Designing a minibinder against a peptidase C39-like domain

A protein surface that mixes nonpolar side chains with charged groups and exposed backbone poses a chemical problem: a binder must shield the greasy parts from water without leaving the polar parts buried and unpaired. The target here, a peptidase C39-like domain-containing protein from Erysipelotrichales, presented such a surface. All structures and binding outcomes below were computed, and none was measured experimentally.

Target sequence: MARVLNSYLFPGTSIPSADEPGYHVQTLSPDDHTQDASDTFSRRCVQNIDDGYPVFAAVDLNALYPALAHANHMVIVIGYEKNKDQITSYYIIDPYPPVQDEVHRGLKQFTAQELVRAILVNEEPAYIW

Starting binder: NLEKILKKFKKILAELFEAMEEMLEEMEEEGESEEDFEKLKSLYEFVEEAKFDVEVLEENLKQ

Co-folded model of the target and the binder:
Amino acid sequence: MARVLNSYLFPGTSIPSADEPGYHVQTLSPDDHTQDASDTFSRRCVQNIDDGYPVFAAVDLNALYPALAHANHMVIVIGYEKNKDQITSYYIIDPYPPVQDEVHRGLKQFTAQELVRAILVNEEPAYIW
Amino acid sequence: NLEKILKKFKKILAELFEAMEEMLEEMEEEGESEEDFEKLKSLYEFVEEAKFDVEVLEENLKQ
């Protein structure tokens, strides 16, 4: 059990195929085609969220919050908005206190381009789905 | 509908939190790697913080 979760959390180990049950890890490379990465992430987010599961995304903190330093950061994707079968934005929960406000707390909304870019520019681009 | 999403994820995060707690207990009993335990524990604490945040936000929307 622990070995399976560790495989999910840290890339470079054996990971279940996308068709197998359980949590999956997707690592990304700076060389990945951005649109293909965005399309795959979108499909997996829709699948997970519609099935009642989150997606954990590793992001560059500065890419989401320009006033903050670069850091390997994690957010939880809990929802999305669509237009004409394409995701336009994602809803995320970020429990990091410095980015919380009085009304929405850690709930944030980012465009699909903003979130995917934040994943790709991170020092260790990856998400758990 | 944001409220519906929050209610759904409150339940999911609670279930995930409980599952991770069981996994941490098993790792400790079996003497698993300290590095692997620390990594899972960090994610467990992150999930706990997110769960609390969703609970507070859901309560605020009911007002």

The binder had 63 residues and two helices. Helix 1 lay across target P54 and I78, while helix 2 ran past target F56, I93 and P95 to the loop bearing target R105. Each mutant was made from, and compared with, the best design so far, called the incumbent. Target residues are labelled as such throughout; all others belong to the binder.

The first mutant was F9I/M27L/K39N. F9 had rested against target I49, Y53, P54 and I78, whereas M27 and K39 had no lasting contacts. Should these substitutions be made, the prediction ran, recognition of the target would continue essentially unaltered. The smaller I9 kept target P54 and I78, and the binder shifted, bringing I12 against target Y53, perhaps in compensation. The starting design remained the incumbent.

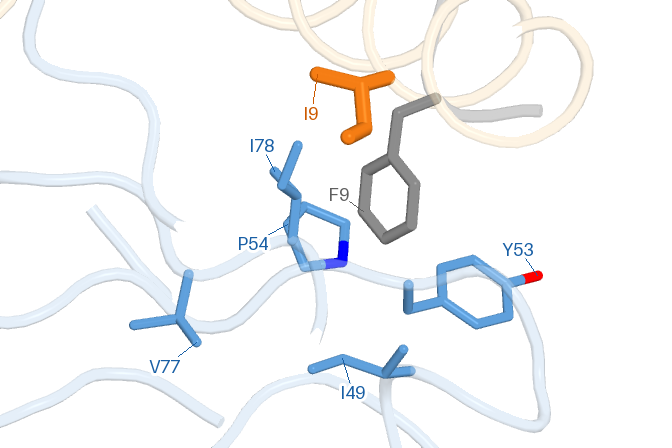
F9I is shown with the old side chain gray, the new one orange, and target residues, including I49, Y53, P54 and I78, blue. In every panel, a dashed line is a polar contact in that particular model; some don't hold up in repeat predictions, and the text doesn't count them.

In V56E/L57V, the original valine had touched target R105, and the leucine target H104 and L107. The predicted consequence was strengthened binding. E56 formed a salt bridge with target R105, which V57 also reached, although D53 lost its own bridge to that arginine and its hydrogen bond to target Q100. Pairing charges from position 56 plausibly helped, but neither substitution was tested alone. Both were carried forward.

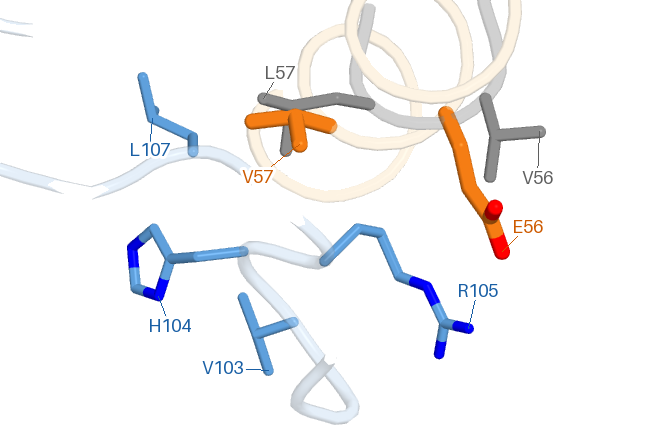
V56E/L57V is shown beside target H104, R105 and L107.

K39D/D53T replaced a lysine lying near the like-charged target R3 and an aspartate resting on target P95 and R105. With the pair in place, modelled binding was weaker than the incumbent's. T53 met target I93, P95 and G106, but the binder moved, and K8 lost its hydrogen bond to the backbone of target I49. The rearrangement may have outweighed any relief of charge repulsion.

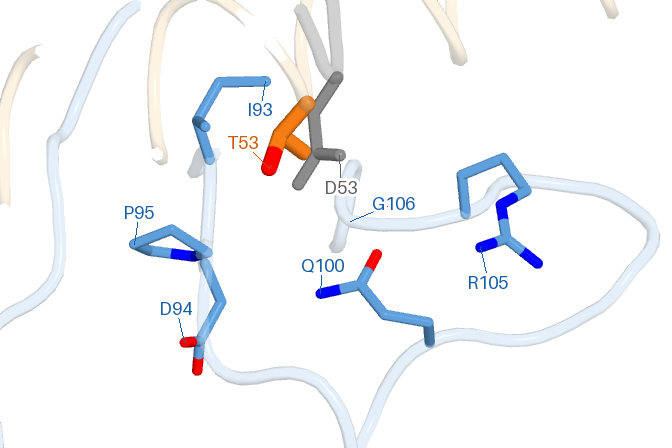
D53T appears among target I93, P95, R105 and G106.

L40Q/E56F altered a leucine that grazed target V4 and L5, and the glutamate paired with target R105. This mutant's computed affinity was lower than the incumbent's. Q40 hydrogen-bonded to target S7 and Y8, and F56 lay against target E102 and R105. A phenyl ring cannot form a salt bridge, and the new contacts possibly failed to repay that loss.

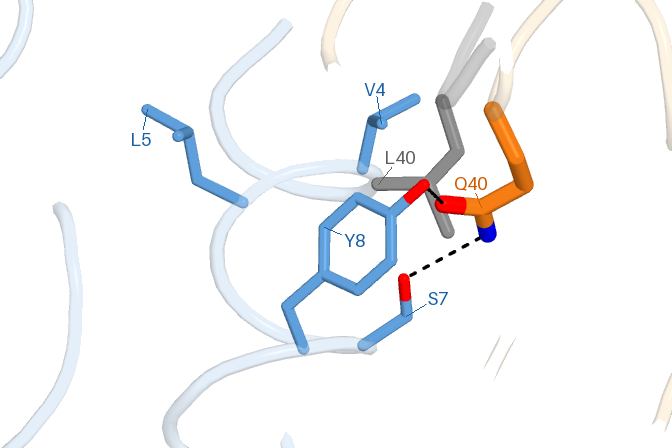
L40Q is drawn with target V4, L5, S7 and Y8.

K8N/F9Y/F46Y changed the lysine bonded to the backbone of target I49, the ring beside target P54 and I78, and the ring seated among target F56, M74, V75, I76 and P95. Were these substitutions made, recognition was expected to deteriorate sharply. The mutant could not be placed reliably, so its contacts were unknown. Burying tyrosine hydroxyls in nonpolar surroundings was one possible cause.

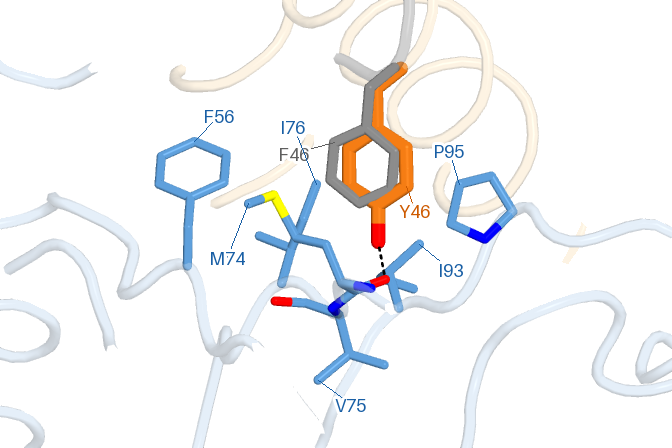
F46Y is shown with target F56, M74, I76 and P95.

D36I/E56Y replaced an aspartate that paired with target R3 and touched target V4, along with the glutamate paired with target R105. The computed consequence was weakened binding. I36 made no lasting contact, while Y56 leaned on target R105 and hydrogen-bonded to the backbone of target E102. The loss of charge partners for the target's arginines offered a likely explanation.

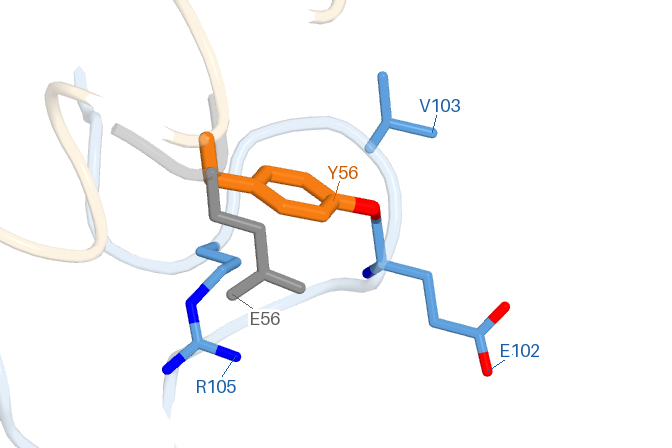
E56Y appears beside target E102, V103 and R105.

In I5M/F9L/D53A, the isoleucine had touched target I78, G79 and Y91, the phenylalanine the patch around target P54, and the aspartate target P95 and R105. With all three in place, predicted binding was about the same as the incumbent's. The binder shifted, setting M5 on much of the former F9 site, L9 on target P54 and I76, and A53 on target P95. One nonpolar arrangement had apparently been traded for its equal, and the incumbent stayed.

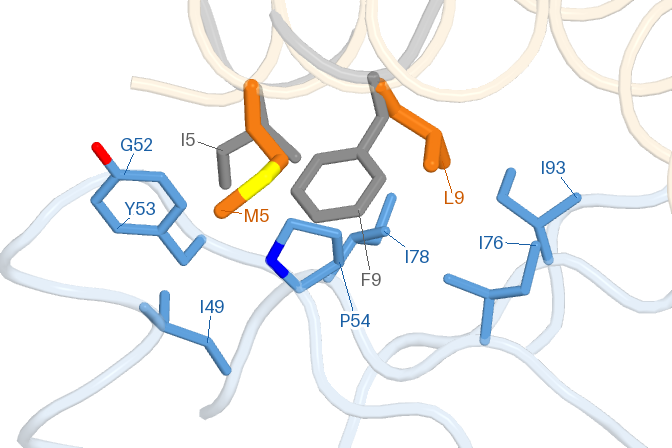
I5M/F9L is shown near target I49, P54, I76 and I78, with the old binder laid onto the new pose.

L16A/N60E/L61T involved both helices. L16 had brushed target L9, Y23 and F56, N60 had hydrogen-bonded to the backbone of target E102 and V103, and L61 had skimmed target V103 and H104. The mutant's modelled affinity was far lower, and no dependable bound structure emerged. Glutamate cannot donate hydrogen bonds as asparagine does, which may have mattered, though so might the loss of either leucine.

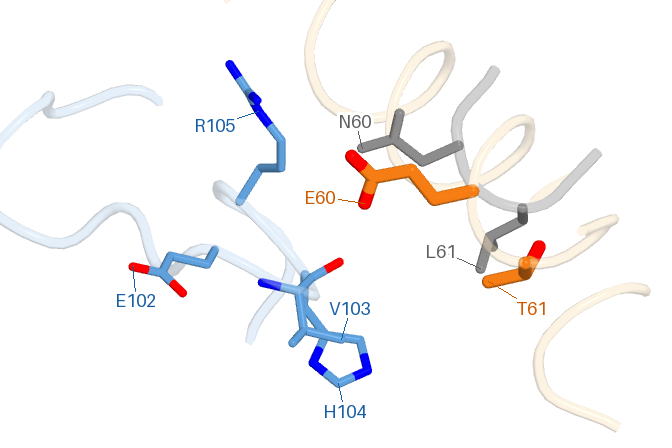
N60E/L61T is drawn with target E102, V103, H104 and R105.

I5M/A19G/D53T changed the isoleucine on target I78, G79 and Y91, an alanine just reaching target L9, and the aspartate on target P95 and R105. Should this set be introduced, recognition was predicted to improve. M5 lay on target I78 and Y91, G19 had no stable partner, and T53 met target I93, P95 and G106. Threonine's methyl group plausibly suited that nonpolar spot, although its earlier showing beside K39D suggested that context mattered. This mutant became the incumbent.

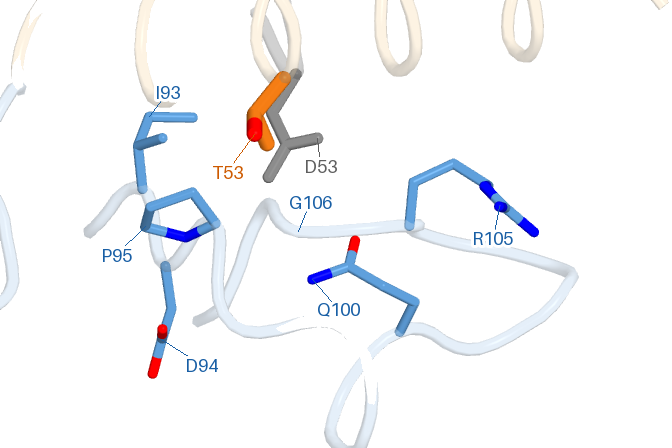
D53T is shown against target I93, P95, Q100 and G106.

In F9Q/E32R/L40Y, the phenylalanine had covered target Y53, P54 and I78, the loop glutamate had no regular contact, and the leucine had touched target L5. With these in place, computed binding was weaker. Q9 still met target P54 and I78, R32 stayed free, and Y40 only grazed target Y8. A polar amide was probably a poor cover for the hydrocarbon around position 9.

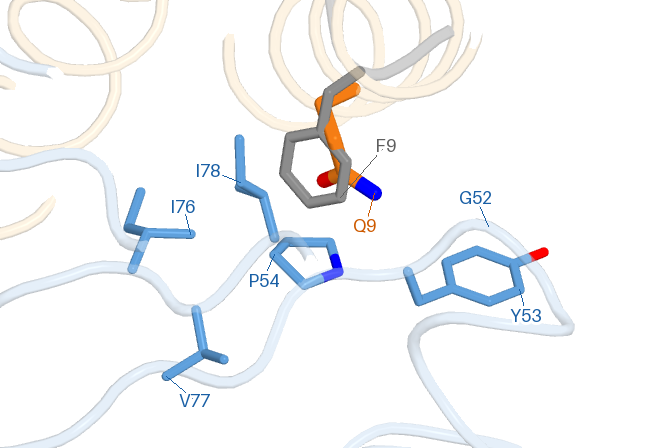
F9Q appears with target Y53, P54 and I78.

L2T/E26G/F46V replaced a leucine on target L107, a glutamate without steady contacts, and the ring among target F56, M74, V75, I76 and P95. The predicted consequence was greatly weakened binding. Neither T2 nor G26 held the target, and V46 retained only target I76 and P95. Valine likely left the ring's site underfilled, though the lost leucine or a helix-loosening glycine could have contributed.

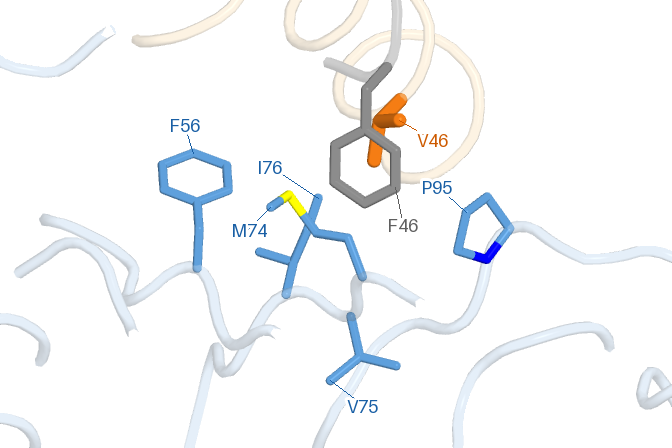
F46V is drawn among target F56, M74, V75, I76 and P95.

F9L/L43Y changed the ring on target Y53, P54 and I78 and a leucine on target F56. This mutant's predicted affinity exceeded the incumbent's, and both substitutions were kept. The binder resettled with L9 on target P54 and I76 and Y43 on target M1, while L2 moved from target L107 to target I78 and Y91. The gain may have come from this wider repacking.

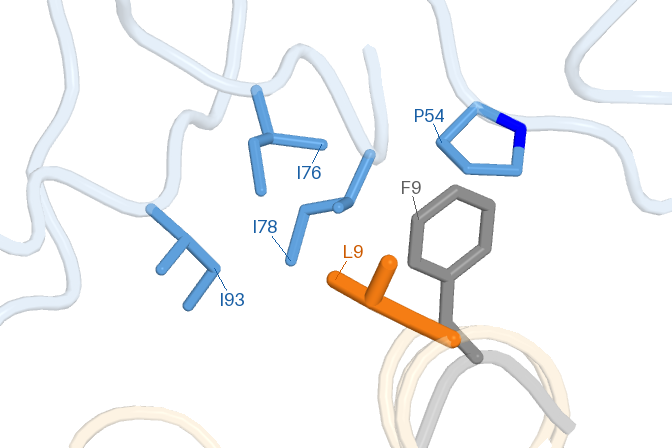
F9L is shown near target P54, I76, I78 and I93, with the old binder superimposed on the new pose.

In L6A/E29R/Y43E, the leucine had touched target I78 and I93, the glutamate nothing consistently, and the tyrosine target M1. Were these substitutions made, recognition was expected to improve. A6 and R29 made no lasting contact, but L9 now reached target I93, and E43 both touched target M1 and hydrogen-bonded to its backbone. That bond, or the room freed around L9, may have helped. All three were carried forward.

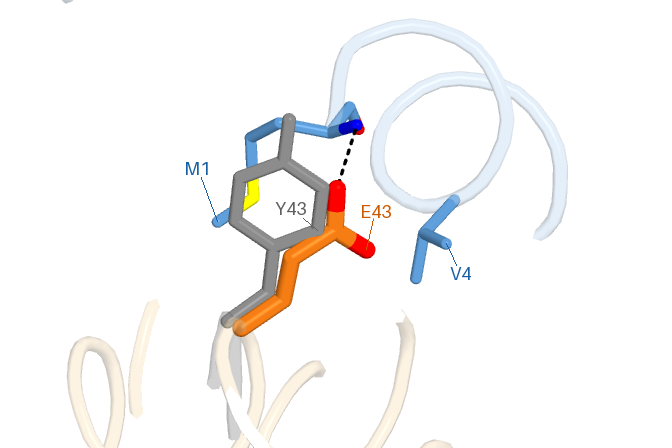
Y43E appears beside target M1 and V4.

E28I/E49A removed one glutamate with no steady partner and another that skimmed target P95 and P97. The modelled consequence was preserved binding. I28 remained clear of the target and A49 brushed target P95, suggesting that neither charge had contributed much. The incumbent was retained.

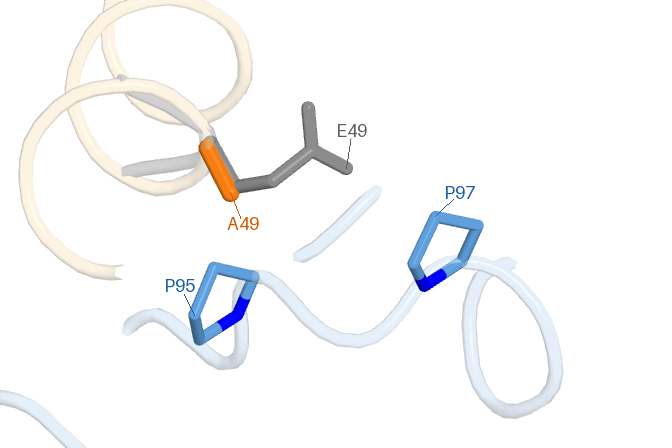
E49A is drawn with target P95 and P97.

E15L/E34Q altered a glutamate lying on target Y8 and another off the interface. With both in place, predicted binding roughly matched the incumbent's. L15 only grazed target Y8 and L9. A hydrogen bond from the G19 backbone to target Y8 disappeared while M23 gained target V4, perhaps an even exchange. Neither substitution was kept.

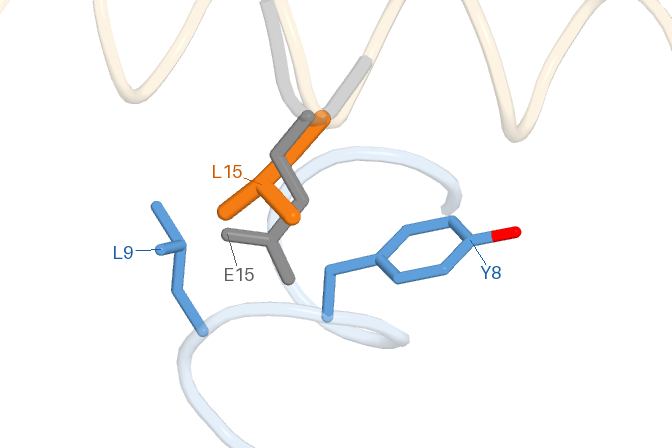
E15L is shown beside target Y8 and L9.

E15L/E49A combined changes to the glutamates on target Y8 and near target P95. Computed affinity again seemed about equal to the incumbent's, and the mutant was set aside. Both new side chains made only glancing contact, as before, which supported the view that these positions were peripheral.

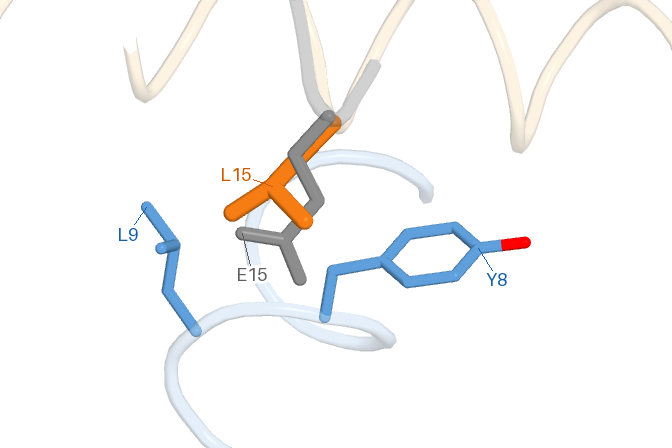
E15L appears with target Y8 and L9.

L2D/T53L replaced the leucine on target I78 and Y91 and the threonine that sat against target I93, P95 and G106 while hydrogen-bonding to target Q100. Should both be made, recognition was predicted to deteriorate severely. No trustworthy placement was obtained. A charge on a nonpolar patch, or a bulkier side chain unable to hydrogen-bond at position 53, could have been responsible.

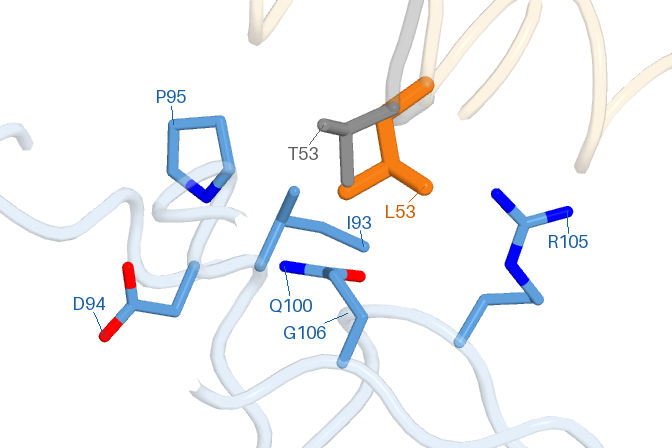
T53L is drawn among target I93, P95, Q100 and G106.

In L9I/G19L, the leucine had touched target P54, I76 and I93, and the glycine backbone had bonded to target Y8. The computed consequence was weakened binding. I9 met target P54 and I78, L19 touched target V4 in place of the hydrogen bond, and M5 and I12 both left target P54. Altered branching at position 9 or added bulk at position 19 may have disturbed the seating of helix 1.

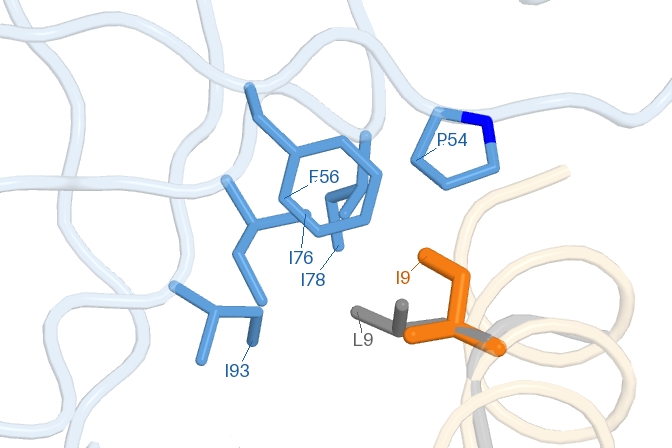
L9I is shown with target P54, I76, I78 and I93.

The best design overall was therefore the incumbent established by L6A/E29R/Y43E. It differed from the start by I5M/L6A/F9L/A19G/E29R/L43E/D53T/V56E/L57V, was predicted to bind far better, and had a confidently modelled interface.

Final binder: NLEKMAKKLKKILAELFEGMEEMLEEMEREGESEEDFEKLKSEYEFVEEAKFTVEEVEENLKQ

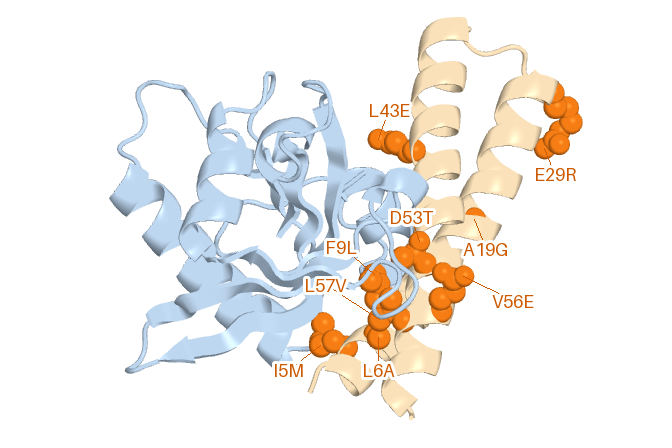
The whole final complex is shown with the target pale blue, the binder pale orange, and side chains that differ from the start as orange spheres.

Because substitutions always came in groups, the preferences of single positions remained inferences. On helix 1, the predictions favored nonpolar L2, M5, L9 and I12 over the surface formed by target P54, I76, I78 and Y91, with L16 on target V4 and L5 and a small residue at position 19 beside target Y8. On helix 2, they favored phenylalanine at 46 against target F56, M74 and I76, threonine at 53 beside target P95 and Q100, and valine at 57 on target I93 and L107. Polar groups bordered this core: E43 and N60 bonded to target backbone, and E56 lay beside target R105.

Positions 15, 28, 34 and 49 tolerated the changes tried. The predictions disfavored mutants that put polar side chains at 2 or 9, valine or tyrosine at 46, leucine at 19 or 53, or an aromatic ring at 56, as well as the one that gave up L16, N60 and L61 together.